# Reshaping a minibinder against a Pseudomonas adhesin

The binder covered a patch of strands and neighbouring loops on a Pseudomonas adhesin, where aromatic and aliphatic side chains lay among charged and polar groups. It was a helical minibinder of 67 residues. All structures and binding outcomes described here were computed, and none was measured.

Target sequence: MSLPYPEPPRENAPDLESTDQAVKIWISAITNPITPVRGATVERFPIADLLDAQNNVVKSGGTFTLVSPLPKPPNVTVQTQPGTAMNGYVKVENVQANITVVCRFTPHSPYSHLTGTYTLNIQPR

Starting binder: NKEEEEAHWSKRFVLAIKDGEITDAKNLIRNMTPEQRERVRKLIAKKYGKKYSKKFSKAVKEVKAEQ

Folding the sequences together gives this model.
């Protein structure tokens, strides 16, 4: 008696990385608005990935930069984090009033047109 | 939506571990609530196997220790 033989699961992550072209950017989700206690420090570590048409990751580096407010307030820090992926960093210290921090991921060439916006809306209580 | 995001986090964590990119892996975890971490750990175990879910648990402990 032969039994139906289920297809074994694919080996650990063999096809997670794409060799196809990227067509879009994916950015980690944000819960907005956030409502910290007045005086708190808010810290976030945004991540972006480029995806092909099948939603597989196309490796690309990139930068993470502040779009607004400009000029940058002294209590706001926006940096590109080290690593091989697009990693960002946003810190807003001693939040006393509503602030919306808009940042941009810009992939390196040849994908610099696939930008994405990260918006952090802070409404302290 | 949340389900798509957690699936992507699971995939991205495993990719980061495969590539030896610990900073990338930890940044994913820093984006998660404790509840999301547990759901993602289970997804990793189911889709990618216990080896990677154990590495996820270890990375969570390391992120917590940095706090």
């Amino acid at each position: 008696m032969s039994l139906p033989y289920p297809e074994p699961p694919r080996e650990n992550a063999p096809d997670l990385e794409s060799t196809d072209q990227a067509v879009k950017i994916w950015i980690s989700a944000i819960t907005n608005p956030i409502t910290p206690v007045r005086g708190a420090t808010v810290e976030r570590f945004p991540i972006a990935d480029l995806l092909d048409a099948q939603n597989n990751v196309v490796k690309s580096g990139g930068t993470f930069t502040l779009v607004s407010p400009l000029p940058k307030p002294p209590n706001v820090t926006v940096q590109t984090q080290p690593g091989t992926a697009m990693n960002g960093y946003v810190k807003v210290e001693n939040v006393q009033a509503n602030i919306t921090v808009v940042c941009r991921f810009t992939p390196h060439s040849p994908y610099s047109h696939l930008t994405g916006t990260y918006t952090l809306n802070i409404q302290p209580r | 939506n949340k389900e798509e995001e957690e699936a992507h986090w699971s995939k991205r964590f495993v990719l980061a571990i495969k590539d030896g990119e610990i900073t990338d892996a930890k940044n994913l975890i820093r984006n998660m609530t404790p509840e999301q971490r547990e759901r993602v750990r289970k997804l990793i175990a189911k889709k990618y196997g216990k080896k990677y879910s154990k590495k996820f648990s270890k990375a969570v402990k390391e992120v917590k220790a940095e706090q």

In the starting model, the binder's first helix lay against target Leu16, Trp26 and Asp49, and its second against target Phe45 and Ile47. Each variant was built on the running best and compared with it. Residues below belong to the binder unless labelled as the target's.

## 1. p.Leu28Tyr

Predicted affinity after p.Leu28Tyr stood below that of the starting design. Leucine and tyrosine both rested on target Ile47 from the second helix. The rigid, bulkier ring found no new partner and may have fitted less comfortably, so Leu28 stayed.

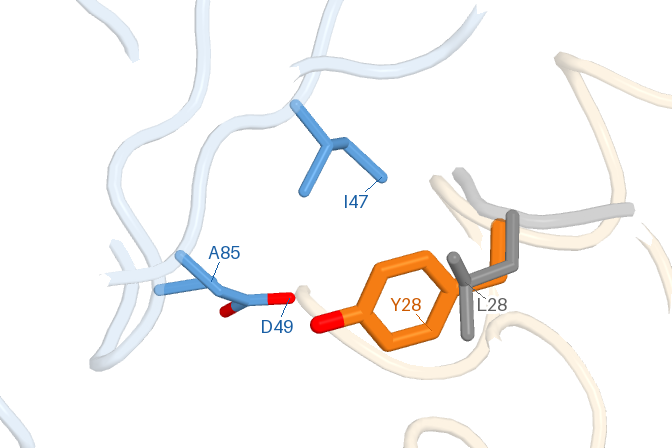
The p.Leu28Tyr site, with the old side chain in gray, the new one in orange, and target Ile47, Asp49 and Ala85 in blue. These views use one predicted model apiece and draw its polar contacts as dashes; the discussion ignores those that don't recur across predictions.

## 2. p.Asn27His

The p.Asn27His change helped predicted binding. Histidine kept asparagine's contacts with target Phe45 and Ile47, reached target Gln81 and Asn87, and hydrogen-bonded to the backbone of target Pro46 and Gly88. Nearby, Asp24 settled against target Gly83 and Ala85. A ring able to both pack and hydrogen-bond probably suited this mixed surface. The variant became the running best.

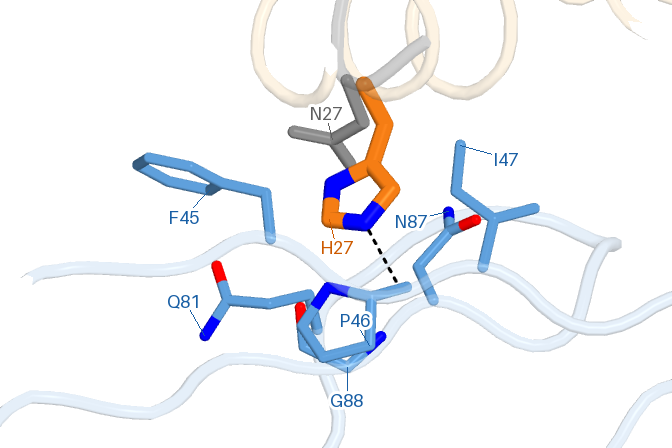
The p.Asn27His site with target Phe45, Pro46, Ile47, Gln81, Asn87 and Gly88.

## 3. p.Lys2Met, p.Glu5Ile and p.Arg30Gln

All told, the variant with p.Lys2Met, p.Glu5Ile and p.Arg30Gln was predicted to bind far more weakly. Glu5 had lain against target Trp26, Ser28 and Ala29, hydrogen-bonding to the last one's backbone. Isoleucine cannot make that bond and only grazed the surface. Gln30 retained little of arginine's contact with target Phe45, while position 2 had no stable partner either way. Either loosened site could have contributed, and the set was dropped.

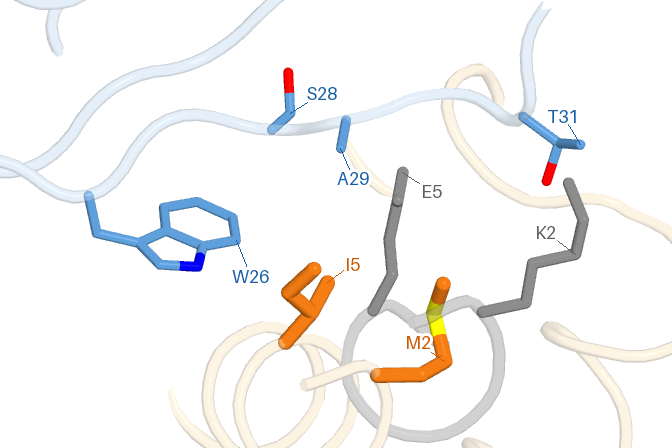
The p.Glu5Ile and p.Lys2Met sites with target Trp26, Ser28 and Ala29.

## 4. p.Lys11Arg, p.Leu15Phe and p.Arg30Tyr

In the presence of p.Lys11Arg, p.Leu15Phe and p.Arg30Tyr, modelled binding appeared essentially unaffected. The binder shifted, and position 11 traded a backbone hydrogen bond at target Asn55 for a bond to target Asn56 and contact with target Leu16. Position 15 moved from target Val57 to target Leu16, while Tyr30 still met target Phe45. Gains and losses may have cancelled, and the running best stood.

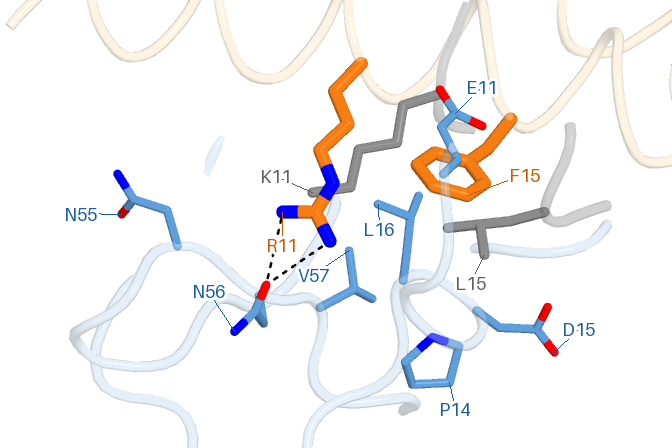
The p.Lys11Arg and p.Leu15Phe sites with target Leu16, Asn55, Asn56 and Val57.

## 5. p.Lys2Leu, p.Glu5Arg and p.Arg30His

Computed affinity after p.Lys2Leu, p.Glu5Arg and p.Arg30His fell far below that of the running best. Arg5 touched target Trp26 but lost glutamate's hold on target Ser28 and Ala29. His30 remained on target Phe45, and Leu2 made no lasting contact. Asp24 also lost its backbone bonds to target Thr84 and Ala85. The set was discarded, and although it again removed the acid at position 5, no single cause was isolated.

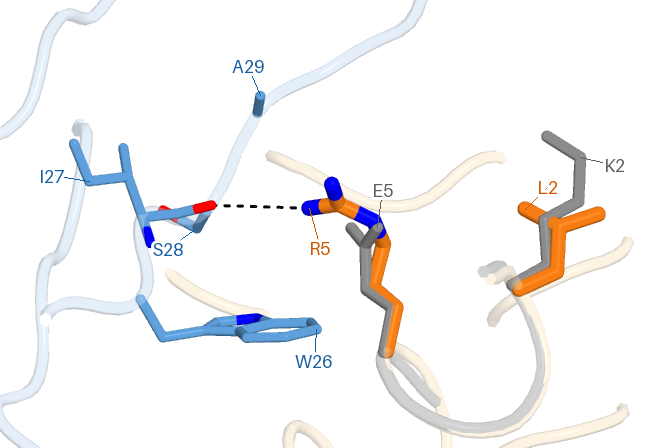
The p.Glu5Arg and p.Lys2Leu sites with target Trp26, Ser28 and Ala29, the old binder overlaid on the new pose.

## 6. p.Ala16Phe, p.Asp24Asn and p.His27Asn

Together, p.Ala16Phe, p.Asp24Asn and p.His27Asn improved predicted binding. Alanine had made no consistent contact, whereas Phe16 reached from the first helix to target Ile47 and Ala85, as Arg12 now did too. Asn24 exchanged aspartate's network around target Gly83, Thr84, Ala85 and Asn87 for a backbone bond to target Pro82. Restored Asn27 touched only target Phe45. New nonpolar packing may have outweighed the lost polar bonds, and all three substitutions were carried forward.

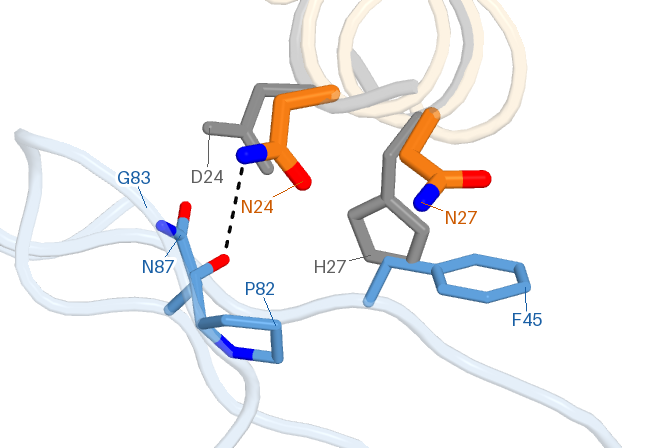
The p.Asp24Asn and p.His27Asn sites with target Phe45, Pro82, Gly83 and Asn87, the old binder overlaid on the new pose.

## 7. p.Glu5Asp

All told, the p.Glu5Asp variant was expected to bind about as well as the running best. The shorter acid lost glutamate's packing against target Trp26 but preserved the hydrogen bond, suggesting that the extra length mattered little. Glu5 stayed.

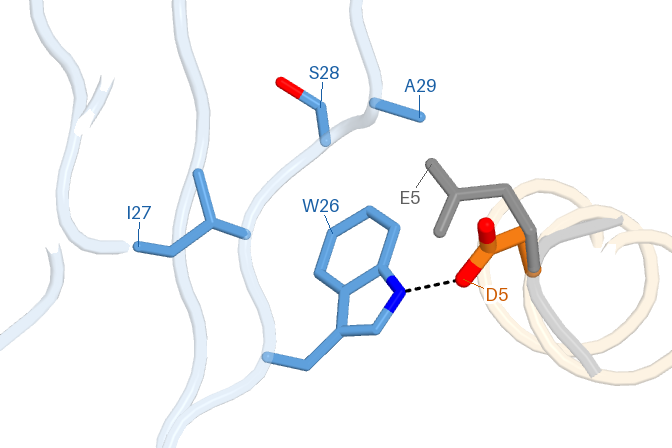
The p.Glu5Asp site with target Trp26, Ser28 and Ala29.

## 8. p.Asp19Ser, p.Glu21Trp and p.Asn24Leu

With p.Asp19Ser, p.Glu21Trp and p.Asn24Leu, predicted binding appeared greatly diminished. Asp19 and the loop residue Glu21 had hydrogen-bonded to target Thr84, and Asn24 to the backbone of target Pro82. Greasier side chains might satisfy this target loop poorly, but the variant could not be placed reliably, so its contacts were unknown. It was set aside.

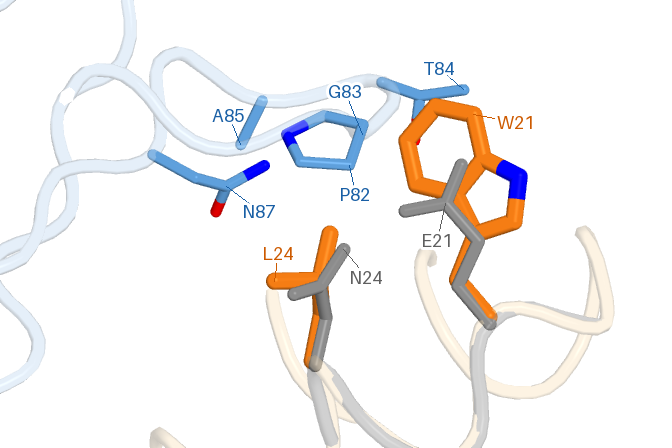
The p.Glu21Trp and p.Asn24Leu sites, overlaid on the earlier pose, with target Pro82, Gly83 and Thr84.

## 9. p.His8Gln, p.Arg12Lys and p.Lys18Arg

Predicted affinity after p.His8Gln, p.Arg12Lys and p.Lys18Arg stood far below that of the running best. The pose shifted, and Gln8 kept contact with target Trp26 but lost histidine's hydrogen bond to target Asp49. Lys12 preserved the salt bridge to that aspartate but left target Ala85. Position 18, previously unengaged, paired with target Glu17 while approaching the like-charged target Lys59. Even these conservative substitutions seemed disruptive together, and none was kept.

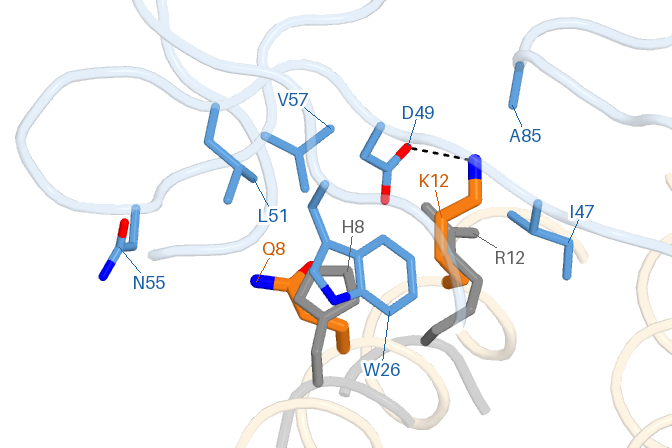
The p.Arg12Lys and p.His8Gln sites with target Trp26, Ile47, Asp49 and Ala85.

## 10. p.Leu28Met

The p.Leu28Met change was roughly neutral for computed binding. Methionine lay against target Ile47 as leucine had. Taken with the tyrosine result, this suggested a preference for nonpolar chains without a bulky ring. Leu28 remained.

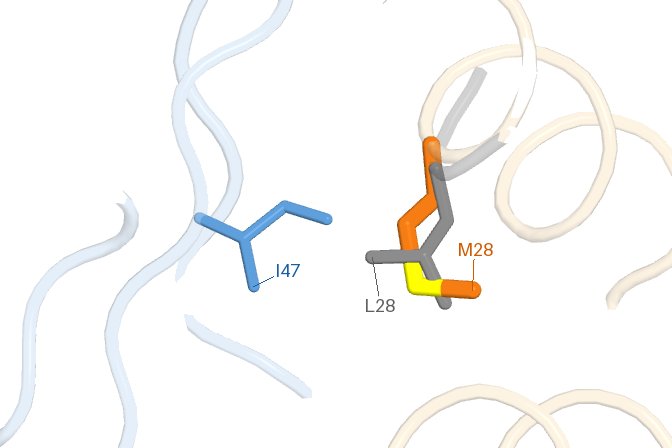
The p.Leu28Met site with target Ile47.

## 11. p.His8Glu, p.Trp9Ile and p.Asn27Asp

All told, the variant with p.His8Glu, p.Trp9Ile and p.Asn27Asp was predicted to bind much more weakly and had no dependable pose. His8 had met target Trp26 and Asp49, Trp9 target Trp26 and Ser28, and Asn27 target Phe45. Glu8 might have repelled target Asp49, though the effects could not be separated. The running best was unchanged.

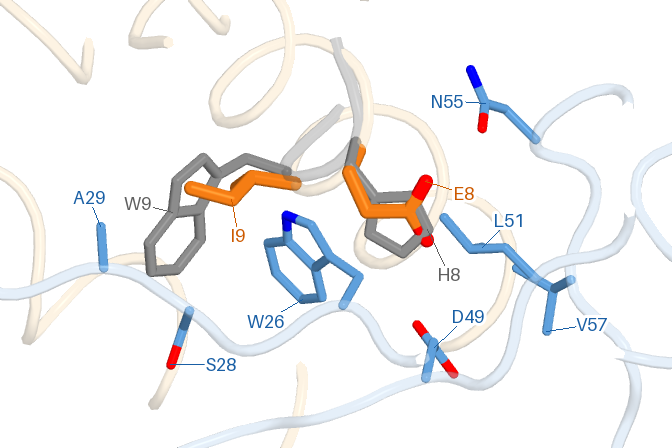
The p.His8Glu and p.Trp9Ile sites, overlaid on the earlier pose, with target Trp26, Ser28 and Asp49.

## 12. p.Phe16Ile

In the presence of p.Phe16Ile, modelled binding appeared diminished. Phenylalanine had spanned target Ile47 and Ala85, whereas the shorter, branched isoleucine only brushed target Ile47. Reach therefore seemed to matter as well as hydrophobicity, and Phe16 was retained.

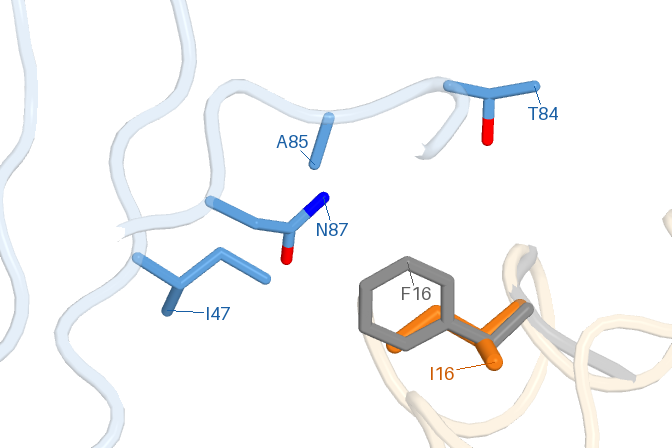
The p.Phe16Ile site with target Ile47 and Ala85.

## 13. p.Arg12Ser

Expected affinity after p.Arg12Ser dropped far below that of the running best. Arginine had packed against target Ile47 and Ala85 while forming a salt bridge with target Asp49. Serine, short and uncharged, scarcely reached the surface, and the binder shifted. This lone substitution pointed to Arg12 as an anchor, and arginine stayed.

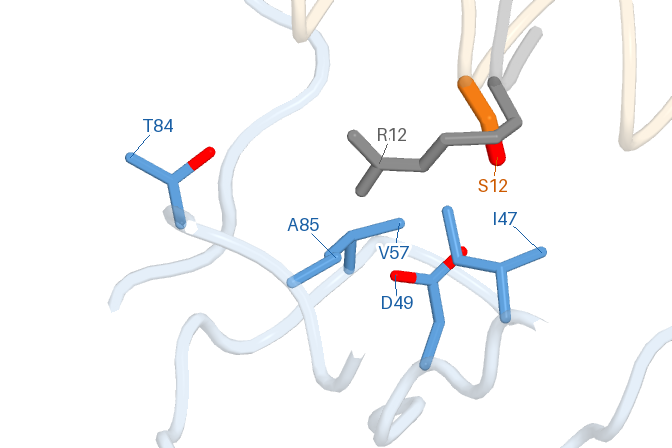
The p.Arg12Ser site with target Ile47, Asp49 and Ala85.

## 14. p.Glu5Lys, p.Lys11Phe and p.Glu21Leu

Combining p.Glu5Lys, p.Lys11Phe and p.Glu21Leu severely hurt predicted binding. The original side chains had hydrogen-bonded to target Trp26, Asn55 and Thr84, respectively. Reversing one charge and making the other positions nonpolar plausibly removed those bonds, but no trustworthy pose emerged to show it. The set was not kept.

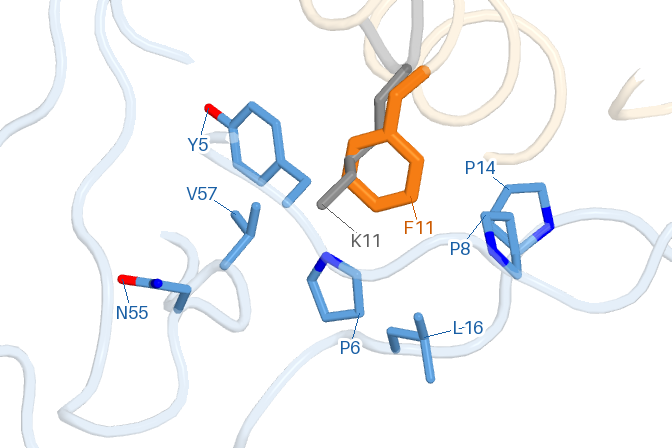
The p.Lys11Phe site with target Leu16, Asn55 and Val57.

## 15. p.Glu21Gln

All told, the p.Glu21Gln variant was predicted to bind much as the running best did. Glutamine reproduced glutamate's packing on target Gly83 and Thr84 and its hydrogen bonds to the threonine, including the backbone. Shape and polarity apparently mattered more here than charge. Glu21 remained.

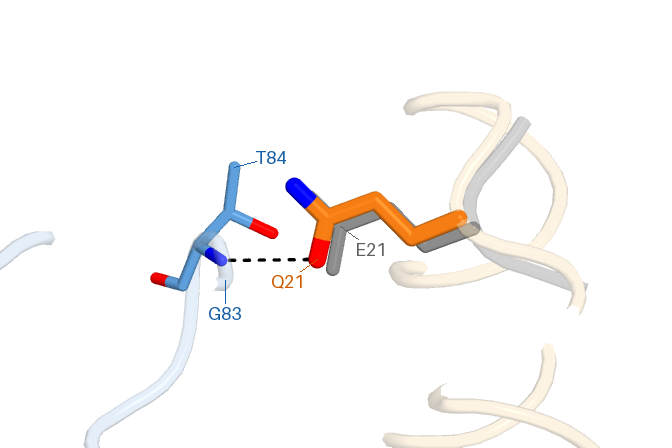
The p.Glu21Gln site with target Gly83 and Thr84.

## 16. p.Arg12Glu, p.Phe16Leu and p.Asn24Arg

With p.Arg12Glu, p.Phe16Leu and p.Asn24Arg, computed binding appeared sharply diminished, and the placement was uncertain. Glu12 would put an acid where arginine had paired with target Asp49. Leu16 offered less bulk for target Ile47 and Ala85, and Arg24 replaced the small amide bonded to target Pro82. Each was a plausible liability, and none was carried forward.

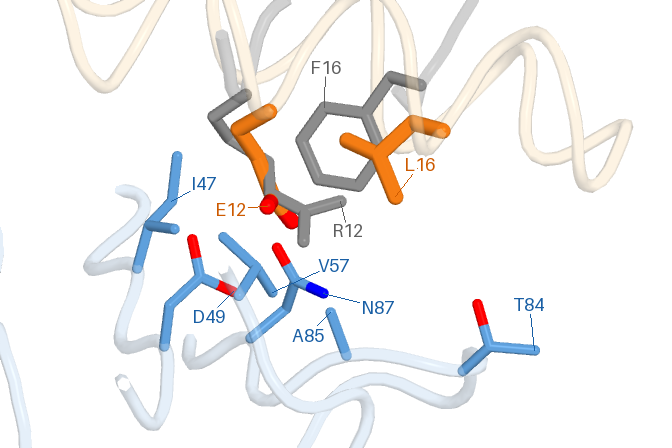
The p.Arg12Glu and p.Phe16Leu sites with target Ile47, Asp49 and Ala85.

## 17. p.Glu5Asp, p.Trp9Val and p.Val40Leu

Predicted affinity after p.Glu5Asp, p.Trp9Val and p.Val40Leu stood above that of the running best. Asp5 kept the hydrogen bond to target Trp26, and Val9 still touched that ring while giving up target Ser28. Position 40, in the third helix, had no stable target contact before or after. As the binder shifted, Asn31 traded its backbone bond at target Phe45 for packing and hydrogen bonding with target Arg44.

Since p.Glu5Asp alone had been about neutral, the gain probably involved the other substitutions, though the contacts did not clearly explain it. All three were kept.

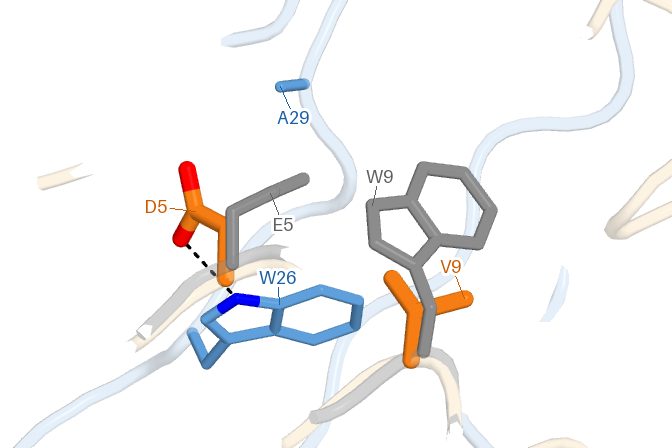
The p.Glu5Asp and p.Trp9Val sites with target Trp26 and Ala29, the old binder overlaid on the new pose.

## The resulting design and what the target favored

Variant 17 was the best overall, with a confidently modelled interface and far stronger predicted binding than the start. It carried p.Glu5Asp, p.Trp9Val, p.Ala16Phe, p.Asp24Asn and p.Val40Leu.

Final binder: NKEEDEAHVSKRFVLFIKDGEITNAKNLIRNMTPEQRERLRKLIAKKYGKKYSKKFSKAVKEVKAEQ

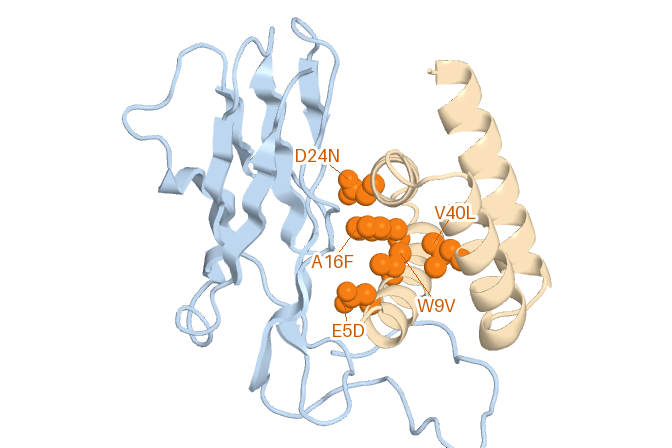
The final complex, with the target in pale blue, the binder in pale orange, and side chains that differ from the start as orange spheres.

The predictions most clearly favored a long, positive arginine at position 12, paired with target Asp49, and a large phenylalanine at 16, covering target Ile47 and Ala85. Around target Trp26, the best design had an acid at 5, a histidine at 8 that also bonded to target Asp49, and a nonpolar residue at 9, where valine sufficed.

Polar side chains completed the interface. Glutamate or glutamine at 21 suited target Thr84, Lys11 bonded to target Asn55, and asparagines at 24, 27 and 31 met target Pro82, Phe45 and Arg44, respectively. Position 28 accepted leucine or methionine.

The predictions argued against serine at 12, isoleucine at 16 and tyrosine at 28. Less directly, because the evidence came from combined substitutions, they discouraged acids facing target Asp49, removal of the acid at 5, and greasy replacements for the hydrogen-bonding residues at 21 and 24.